The target was a GntR family transcriptional regulator from Allobaculum.

Target sequence: MDYSFRNDSPVYLQLASILEGAIVRGEFAPGDKLPSVREIALESRTNINTVQKALARLESQGLIETRRTSGKYVCDNPETLAGQKREAAKTLCETFLRGMQALGFSASESIRLLKEGVNDGTERSSSQ

Starting binder sequence: SLSLEEKLDLLTQYFEGYSPAQIEEGKNALRAEVLSGSEEAYRNAVRVLEKQGFNERDVDWFVRQLRQ

Co-folded model of the target and the binder:
């Protein structure tokens, strides 16, 4: 896990975002046990309360759950995780379309440009 | 530009899950640091805000936002 924090927002929000990304990408599978609060605090070089606050945020979003004496686990309901992944994807799409609109591209043009970038078999290649 | 109290109110967005009393304690500690700049006020702000899940660098960031 790469814990790198910027100086433009509270650390607990950035930590929550890093962990959310790992869950959404599948680095933690449904039902997996997360590292302990202490382990995350040591690895991220932040205090226990900040880690607890970040995990509380993930729990309120339904991405993780607390099992009384065992610790915190990735939600083991695949539909819930798929829903959160879809919401994250929707946000990326909205941000992309807003940026393209600011450059003067319609939604249709924006979709066309995305298709051009995918057609050569890699996401990093672009024909434009 | 926003007043100190208006800026403090905007920062409450980061206190999700805390009681009004805890939020007010955090605001009071930050206000005291901004107004005095003393080492004692800074240490108190760190002590209060760390209990509320913030890091010391977050306290520094908050104080910079409040002083703009």
């Amino acid at each position: 896990m790469d814990y790198s924090f910027r100086n433009d927002s509270p650390v607990y929000l950035q930590l929550a975002s890093i962990l959310e990304g790992a869950i959404v990408r599948g680095e933690f599978a449904p039902g997996d046990k997360l590292p302990s609060v202490r382990e995350i605090a040591l690895e991220s070089r932040t205090n226990i309360n900040t880690v607890q606050k970040a995990l509380a945020r993930l729990e309120s979003q339904g991405l993780i759950e607390t099992r009384r004496t065992s610790g915190k686990y990735v939600c083991d309901n695949p539909e819930t995780l798929a829903g959160q992944k879809r919401e994250a994807a929707k946000t990326l799409c909205e941000t992309f379309l807003r940026g393209m609109q600011a450059l003067g591209f319609s939604a249709s043009e924006s979709i066309r440009l995305l298709k051009e970038g995918v057609n050569d078999g890699t996401e990093r290649s672009s024909s434009q | 530009s926003l007043s100190l109290e208006e800026k403090l109110d905007l920062l409450t967005q980061y206190f999700e899950g805390y009681s009004p009393a805890q939020i007010e304690e955090g605001k009071n500690a930050l206000r005291a640091e901004v107004l005095s700049g003393s080492e004692e006020a800074y240490r108190n702000a760190v002590r209060v805000l760390e209990k509320q899940g913030f890091n010391e660098r977050d306290v520094d960031w908050f104080v910079r936002q409040l002083r703009q």

Nothing was measured in the laboratory; all structures and effects on binding are a model's predictions.

## Variant 1

Two edits were made to the starting binder, which served as the first reference: phenylalanine 54 to tyrosine in a loop, and arginine 57 to lysine in helix 4. Predicted affinity decreased sharply. Phe54 had rested against target Pro10, Tyr12 and Lys53, while binder Arg57 had hydrogen-bonded to target Phe5, Arg6 and Asn7. The variant could not be placed reliably on the target, and neither edit could be blamed alone.

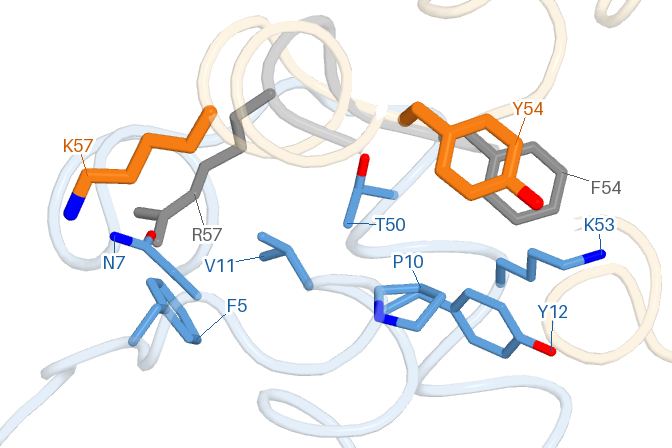
Phenylalanine 54 to tyrosine and arginine 57 to lysine (old side chains gray, new orange), with target residues in blue, including Phe5, Asn7, Pro10 and Tyr12. These views use one predicted model apiece and draw its polar contacts as dashes; a bond that most other predictions lack is treated as absent in the text.

## Variant 2

Changing tyrosine 14 to glutamate in helix 1 caused a large decrease in predicted affinity. Tyr14 had covered target Pro10 and Leu13, and no dependable binding mode emerged without it. A carboxylate probably suited this nonpolar patch poorly.

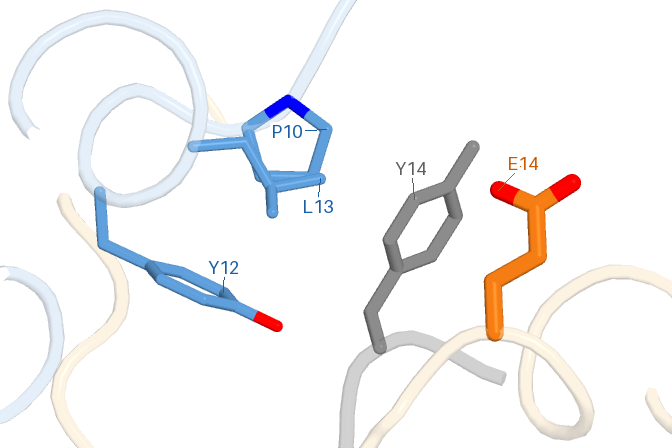
Tyrosine 14 to glutamate, with target Pro10, Tyr12 and Leu13.

## Variant 3

The loop edit tyrosine 18 to aspartate greatly increased predicted affinity, and this variant became the reference. Tyr18 had only grazed target Lys53, whereas Asp18 formed a salt bridge with it. Nearby, binder Glu16 gained contacts with target Tyr12 and Lys53, although binder Asn55 lost its hydrogen bond to target Thr46. Charge pairing and a better seated loop plausibly explained the gain.

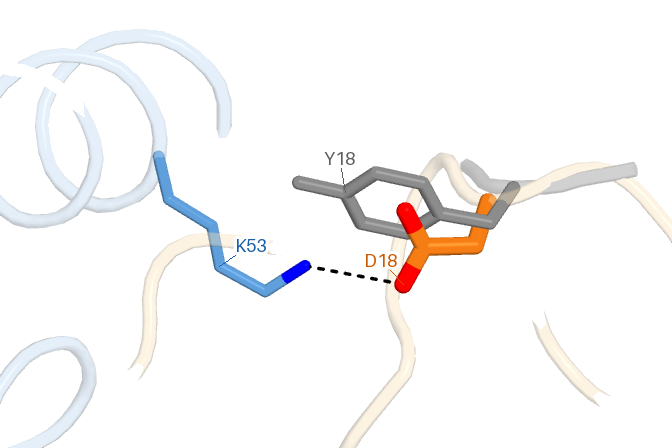
Tyrosine 18 to aspartate, with target Lys53.

## Variant 4

With tryptophan 61 to phenylalanine in helix 4, predicted affinity was essentially unchanged, and the reference stood. Both rings lay against target Asp8, Ser9 and Pro10, suggesting that the smaller one sufficed.

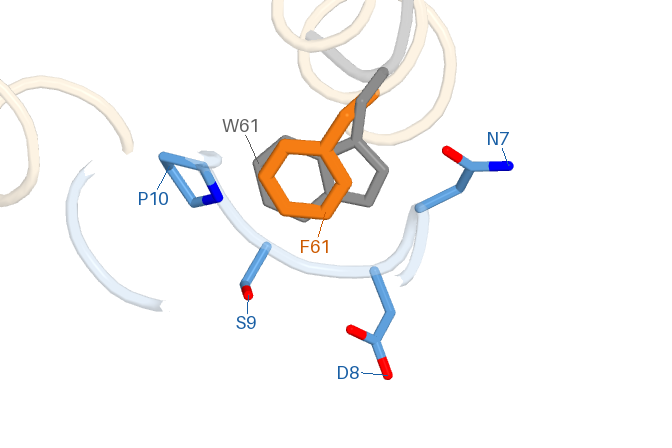
Tryptophan 61 to phenylalanine, with target Asn7 through Pro10.

## Variant 5

Editing glutamine 52 to arginine in helix 3 left predicted affinity about level, and the edit was not kept. Both residues made a backbone hydrogen bond to target Lys53, an interaction that should depend little on the side chain.

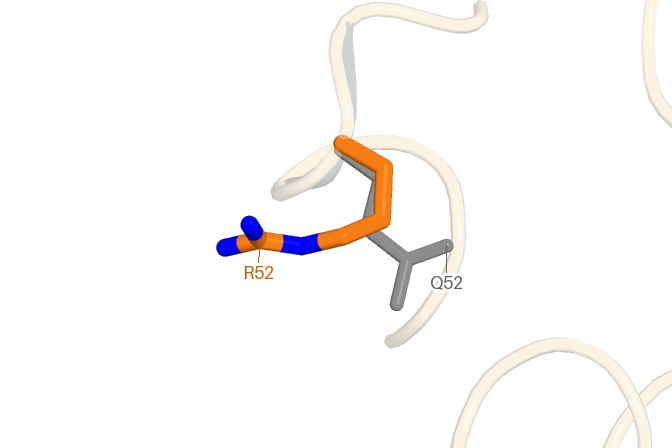
Glutamine 52 to arginine, with no target residue near enough to show.

## Variant 6

This variant combined arginine 57 to methionine with tryptophan 61 to phenylalanine, both in helix 4. Predicted affinity increased, and both edits entered the reference. Met57 leaned on target Asn7, giving up the arginine's hydrogen bonds to target Phe5 and Asn7 and its contact with target Val11. Phe61 kept the tryptophan's contacts. Because Phe61 alone had been neutral, methionine was the likelier source of the gain, though the contacts did not show why.

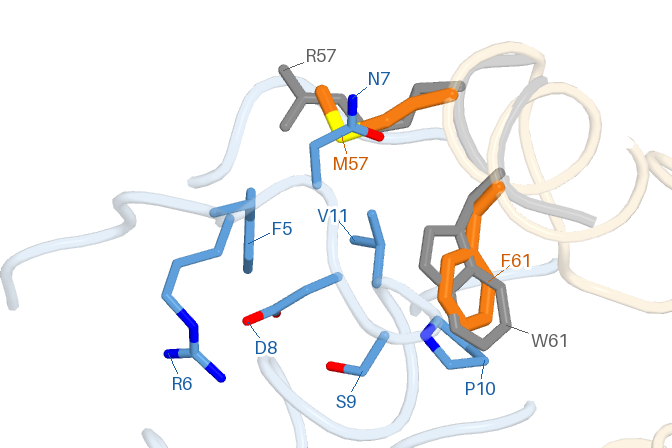
Arginine 57 to methionine and tryptophan 61 to phenylalanine, with target Phe5 through Val11.

## Variant 7

After the loop edit glutamate 16 to proline, predicted affinity decreased steeply. Glu16 had lain against target Tyr12, made a backbone hydrogen bond to target Lys53 and formed a salt bridge with target Arg57. Proline only brushed the first two. The missing charge and a more restricted backbone may both have contributed.

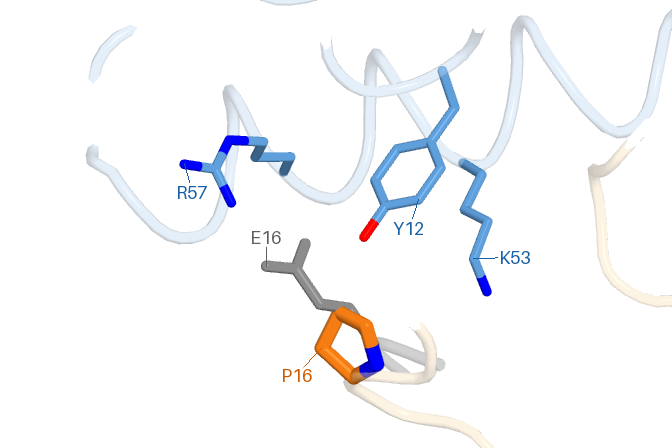
Glutamate 16 to proline, with target Tyr12, Lys53 and Arg57.

## Variant 8

Changing asparagine 55 to tyrosine, in the loop before helix 4, strongly decreased predicted affinity. Asn55 had made only glancing contacts. Tyrosine pressed against target Val11, Thr46 and Thr50 and hydrogen-bonded to the backbone of target Asn47, but binder Phe54 lost its own backbone bond to that residue. The bulky ring may have gained its contacts by displacing the loop.

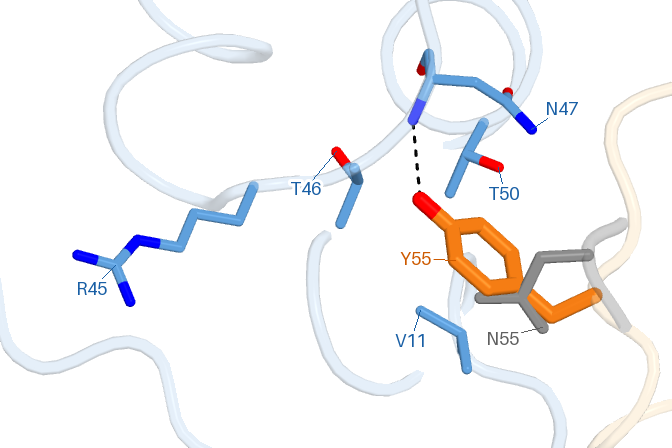
Asparagine 55 to tyrosine, with target Val11, Thr46, Asn47 and Thr50.

## Variant 9

The edit glutamate 16 to phenylalanine produced a large decrease in predicted affinity. Phe16 found no stable partner, and the salt bridge to target Arg57 disappeared. Binder Phe15 took over the contacts of binder Tyr14 with target Pro10, Tyr12 and Leu13, suggesting that this segment had slipped by one residue.

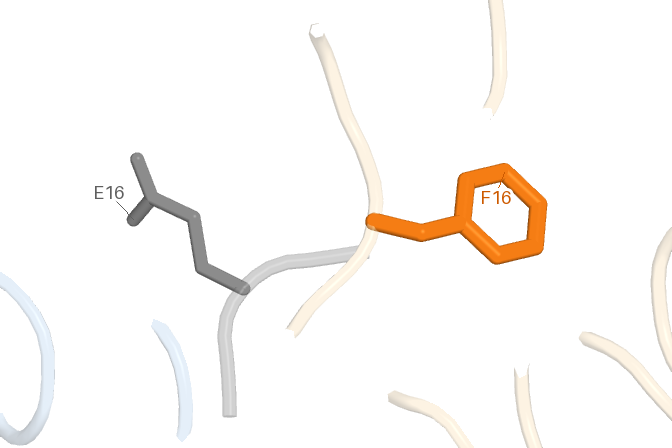
Glutamate 16 to phenylalanine, with the old binder overlaid on the new pose and no target residue near enough to show.

## Variant 10

Two loop edits were paired, aspartate 18 to phenylalanine and phenylalanine 54 to tyrosine. Predicted affinity decreased greatly, and the modelled complex was unreliable. The first edit removed the charge that had paired with target Lys53, and the second added a hydroxyl to a ring that had sat against target Pro10 and Tyr12. Both variants containing Tyr54 fared badly, but neither isolated its effect.

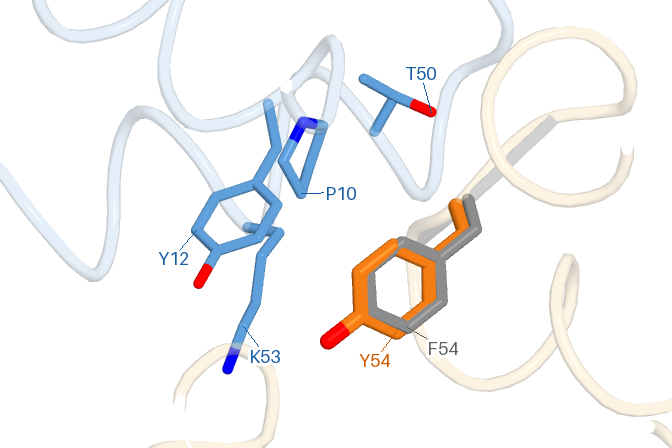
Phenylalanine 54 to tyrosine, with target Pro10, Tyr12, Thr50 and Lys53.

## Variant 11

When serine 1 to proline accompanied glutamate 16 to proline, predicted affinity decreased sharply. The binder's first residue had no lasting target contact in either form, while Pro16 again forfeited the salt bridge to target Arg57. Judging from variant 7, Pro16 was enough to explain the result.

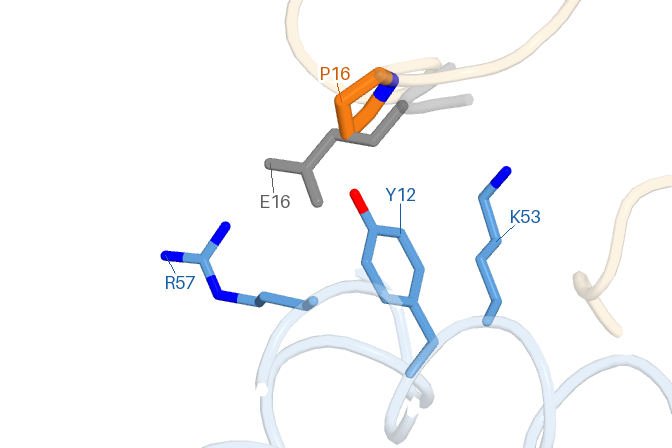
Glutamate 16 to proline, with target Tyr12, Lys53 and Arg57.

## Variant 12

The loop edit asparagine 55 to glutamate increased predicted affinity and was carried into the reference. Where asparagine had scarcely reached the target, Glu55 settled against its Val11, Thr46 and Thr50, and hydrogen-bonded to Thr50 and to both the backbone and side chain of Asn47. Binder Met57 also gained contact with target Val11. Unlike tyrosine, glutamate preserved the backbone bond from binder Phe54 to target Asn47, so a slender, flexible hydrogen-bond acceptor appeared to fit this site better.

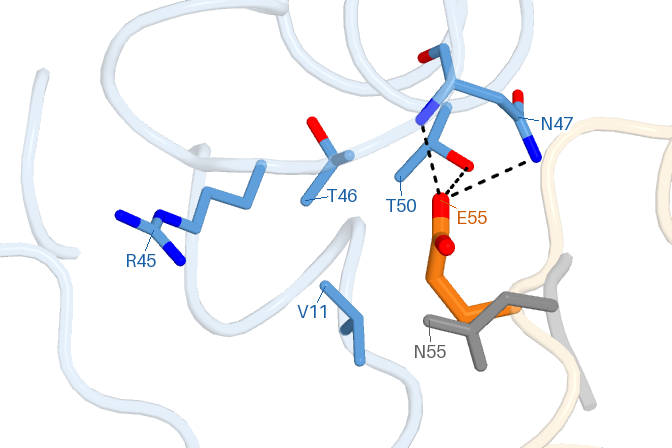
Asparagine 55 to glutamate, with target Val11, Thr46, Asn47 and Thr50.

## Variant 13

With tyrosine 14 to isoleucine in helix 1, predicted affinity decreased. Isoleucine retained the contact with target Pro10 and the backbone hydrogen bond to target Tyr12, but no longer reached target Leu13. Together with variant 2, this suggested that the position needed both nonpolar surface and length.

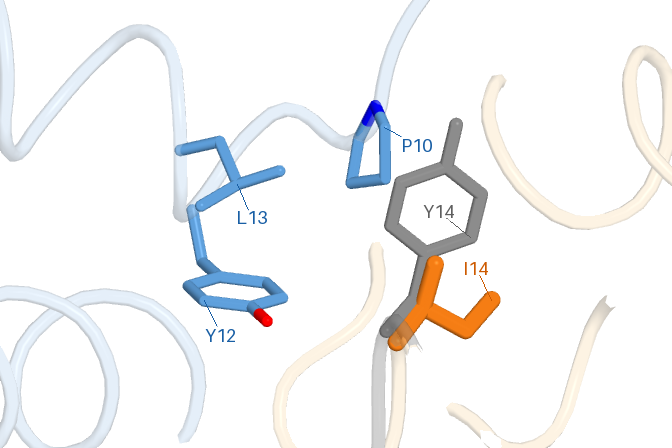
Tyrosine 14 to isoleucine, with target Pro10, Tyr12 and Leu13.

## Variant 14

Changing phenylalanine 54 to glutamate led to a steep decrease in predicted affinity, with no trustworthy placement of the binder. A charged group was probably a poor substitute for the ring that had nestled among target Pro10, Tyr12 and Lys53, even with that lysine nearby.

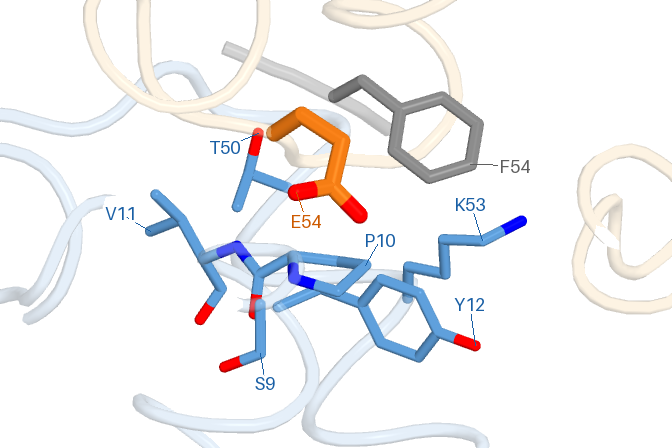
Phenylalanine 54 to glutamate, overlaid on the earlier design's pose, with target residues including Pro10, Tyr12 and Lys53.

## Variant 15

Reverting phenylalanine 61 to tryptophan made no appreciable difference to predicted affinity, so Phe61 stayed. The larger ring touched target Asn7 and Pro10 in addition to Asp8 and Ser9, while binder Phe54 lost contact with target Lys53. As in variant 4, the two rings seemed interchangeable.

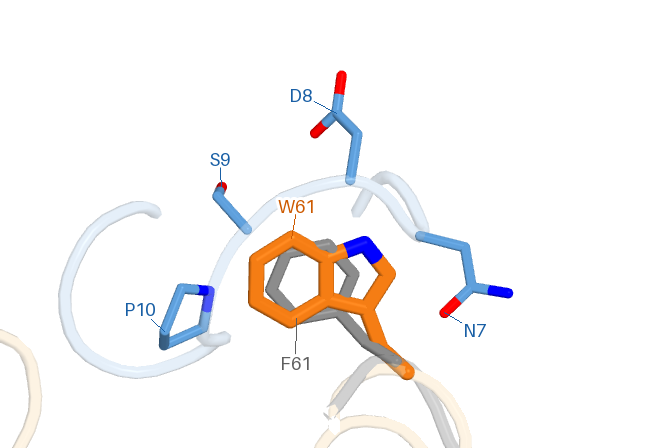
Phenylalanine 61 to tryptophan, with target Asn7 through Pro10.

## Variant 16

After glutamate 50 to arginine in helix 3, predicted affinity held roughly steady, and the reference was retained. Arginine added a contact with target Asn47 and kept the backbone hydrogen bond to target Asn49. Reliance on the main chain may explain why charge reversal was tolerated.

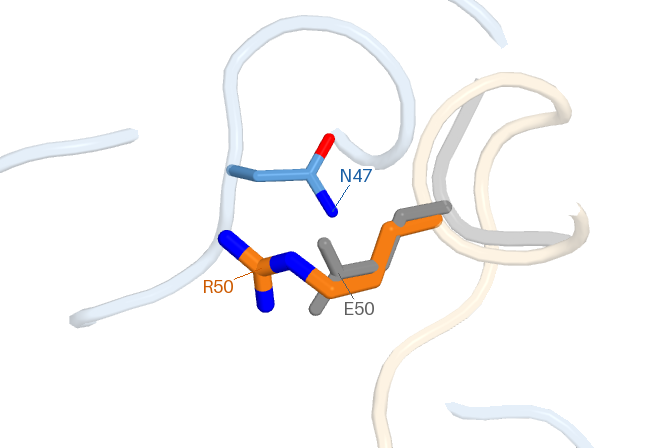
Glutamate 50 to arginine, with target Asn47.

## Variant 17

Glycine 53 to alanine in the loop, together with phenylalanine 61 to tyrosine in helix 4, decreased predicted affinity. Ala53 kept the backbone bond to target Thr50 and added contacts with target Asn49 and Lys53, while binder Phe54 lost touch with that lysine. Tyr61 gained a contact with target Asn7 and a hydrogen bond to the backbone of target Asp8. The new methyl group may have crowded the loop, but the edits were not tested separately.

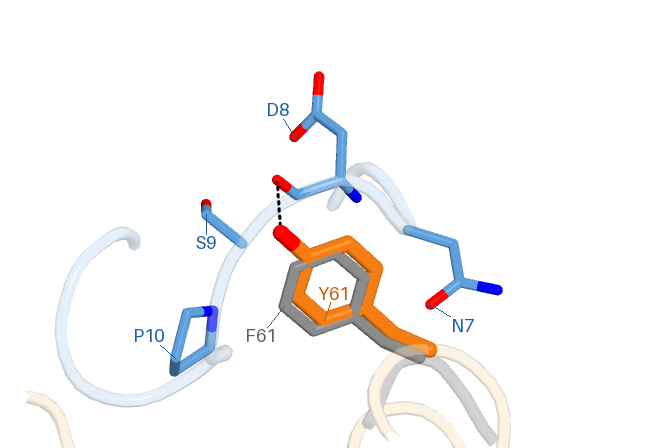
Phenylalanine 61 to tyrosine, with target Asn7 through Pro10.

## What the predictions favor

Variant 12 was the best design, with predicted affinity far above that of the start. It carried tyrosine 18 to aspartate, asparagine 55 to glutamate, arginine 57 to methionine and tryptophan 61 to phenylalanine.

Final binder sequence: SLSLEEKLDLLTQYFEGDSPAQIEEGKNALRAEVLSGSEEAYRNAVRVLEKQGFEEMDVDFFVRQLRQ

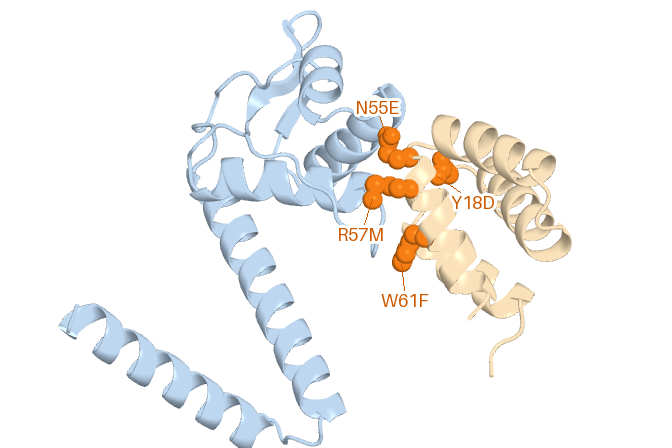
The final complex, with the target pale blue, the binder pale orange and side chains that differ from the start as orange spheres.

The predictions favor aromatic cover for the target's Pro10, Tyr12 and Leu13, supplied by binder Tyr14 and Phe54. Binder Asp58 and Phe62 also contacted target Pro10 but were never varied. Around this core, the predictions favor acidic binder residues: Glu16 paired with target Arg57, Asp18 paired with target Lys53, and Glu55 hydrogen-bonded to target Asn47 and Thr50. Methionine appears preferable to arginine at binder position 57, either phenylalanine or tryptophan serves at 61, and positions 50 and 52 tolerate arginine.

In the binder, the predictions disfavor glutamate at 14 or 54, the shorter isoleucine at 14, proline or phenylalanine at 16, and tyrosine at 18 or 55. Tyr54, Lys57, Phe18, Ala53 and Tyr61 warrant caution, although each appeared only alongside another edit.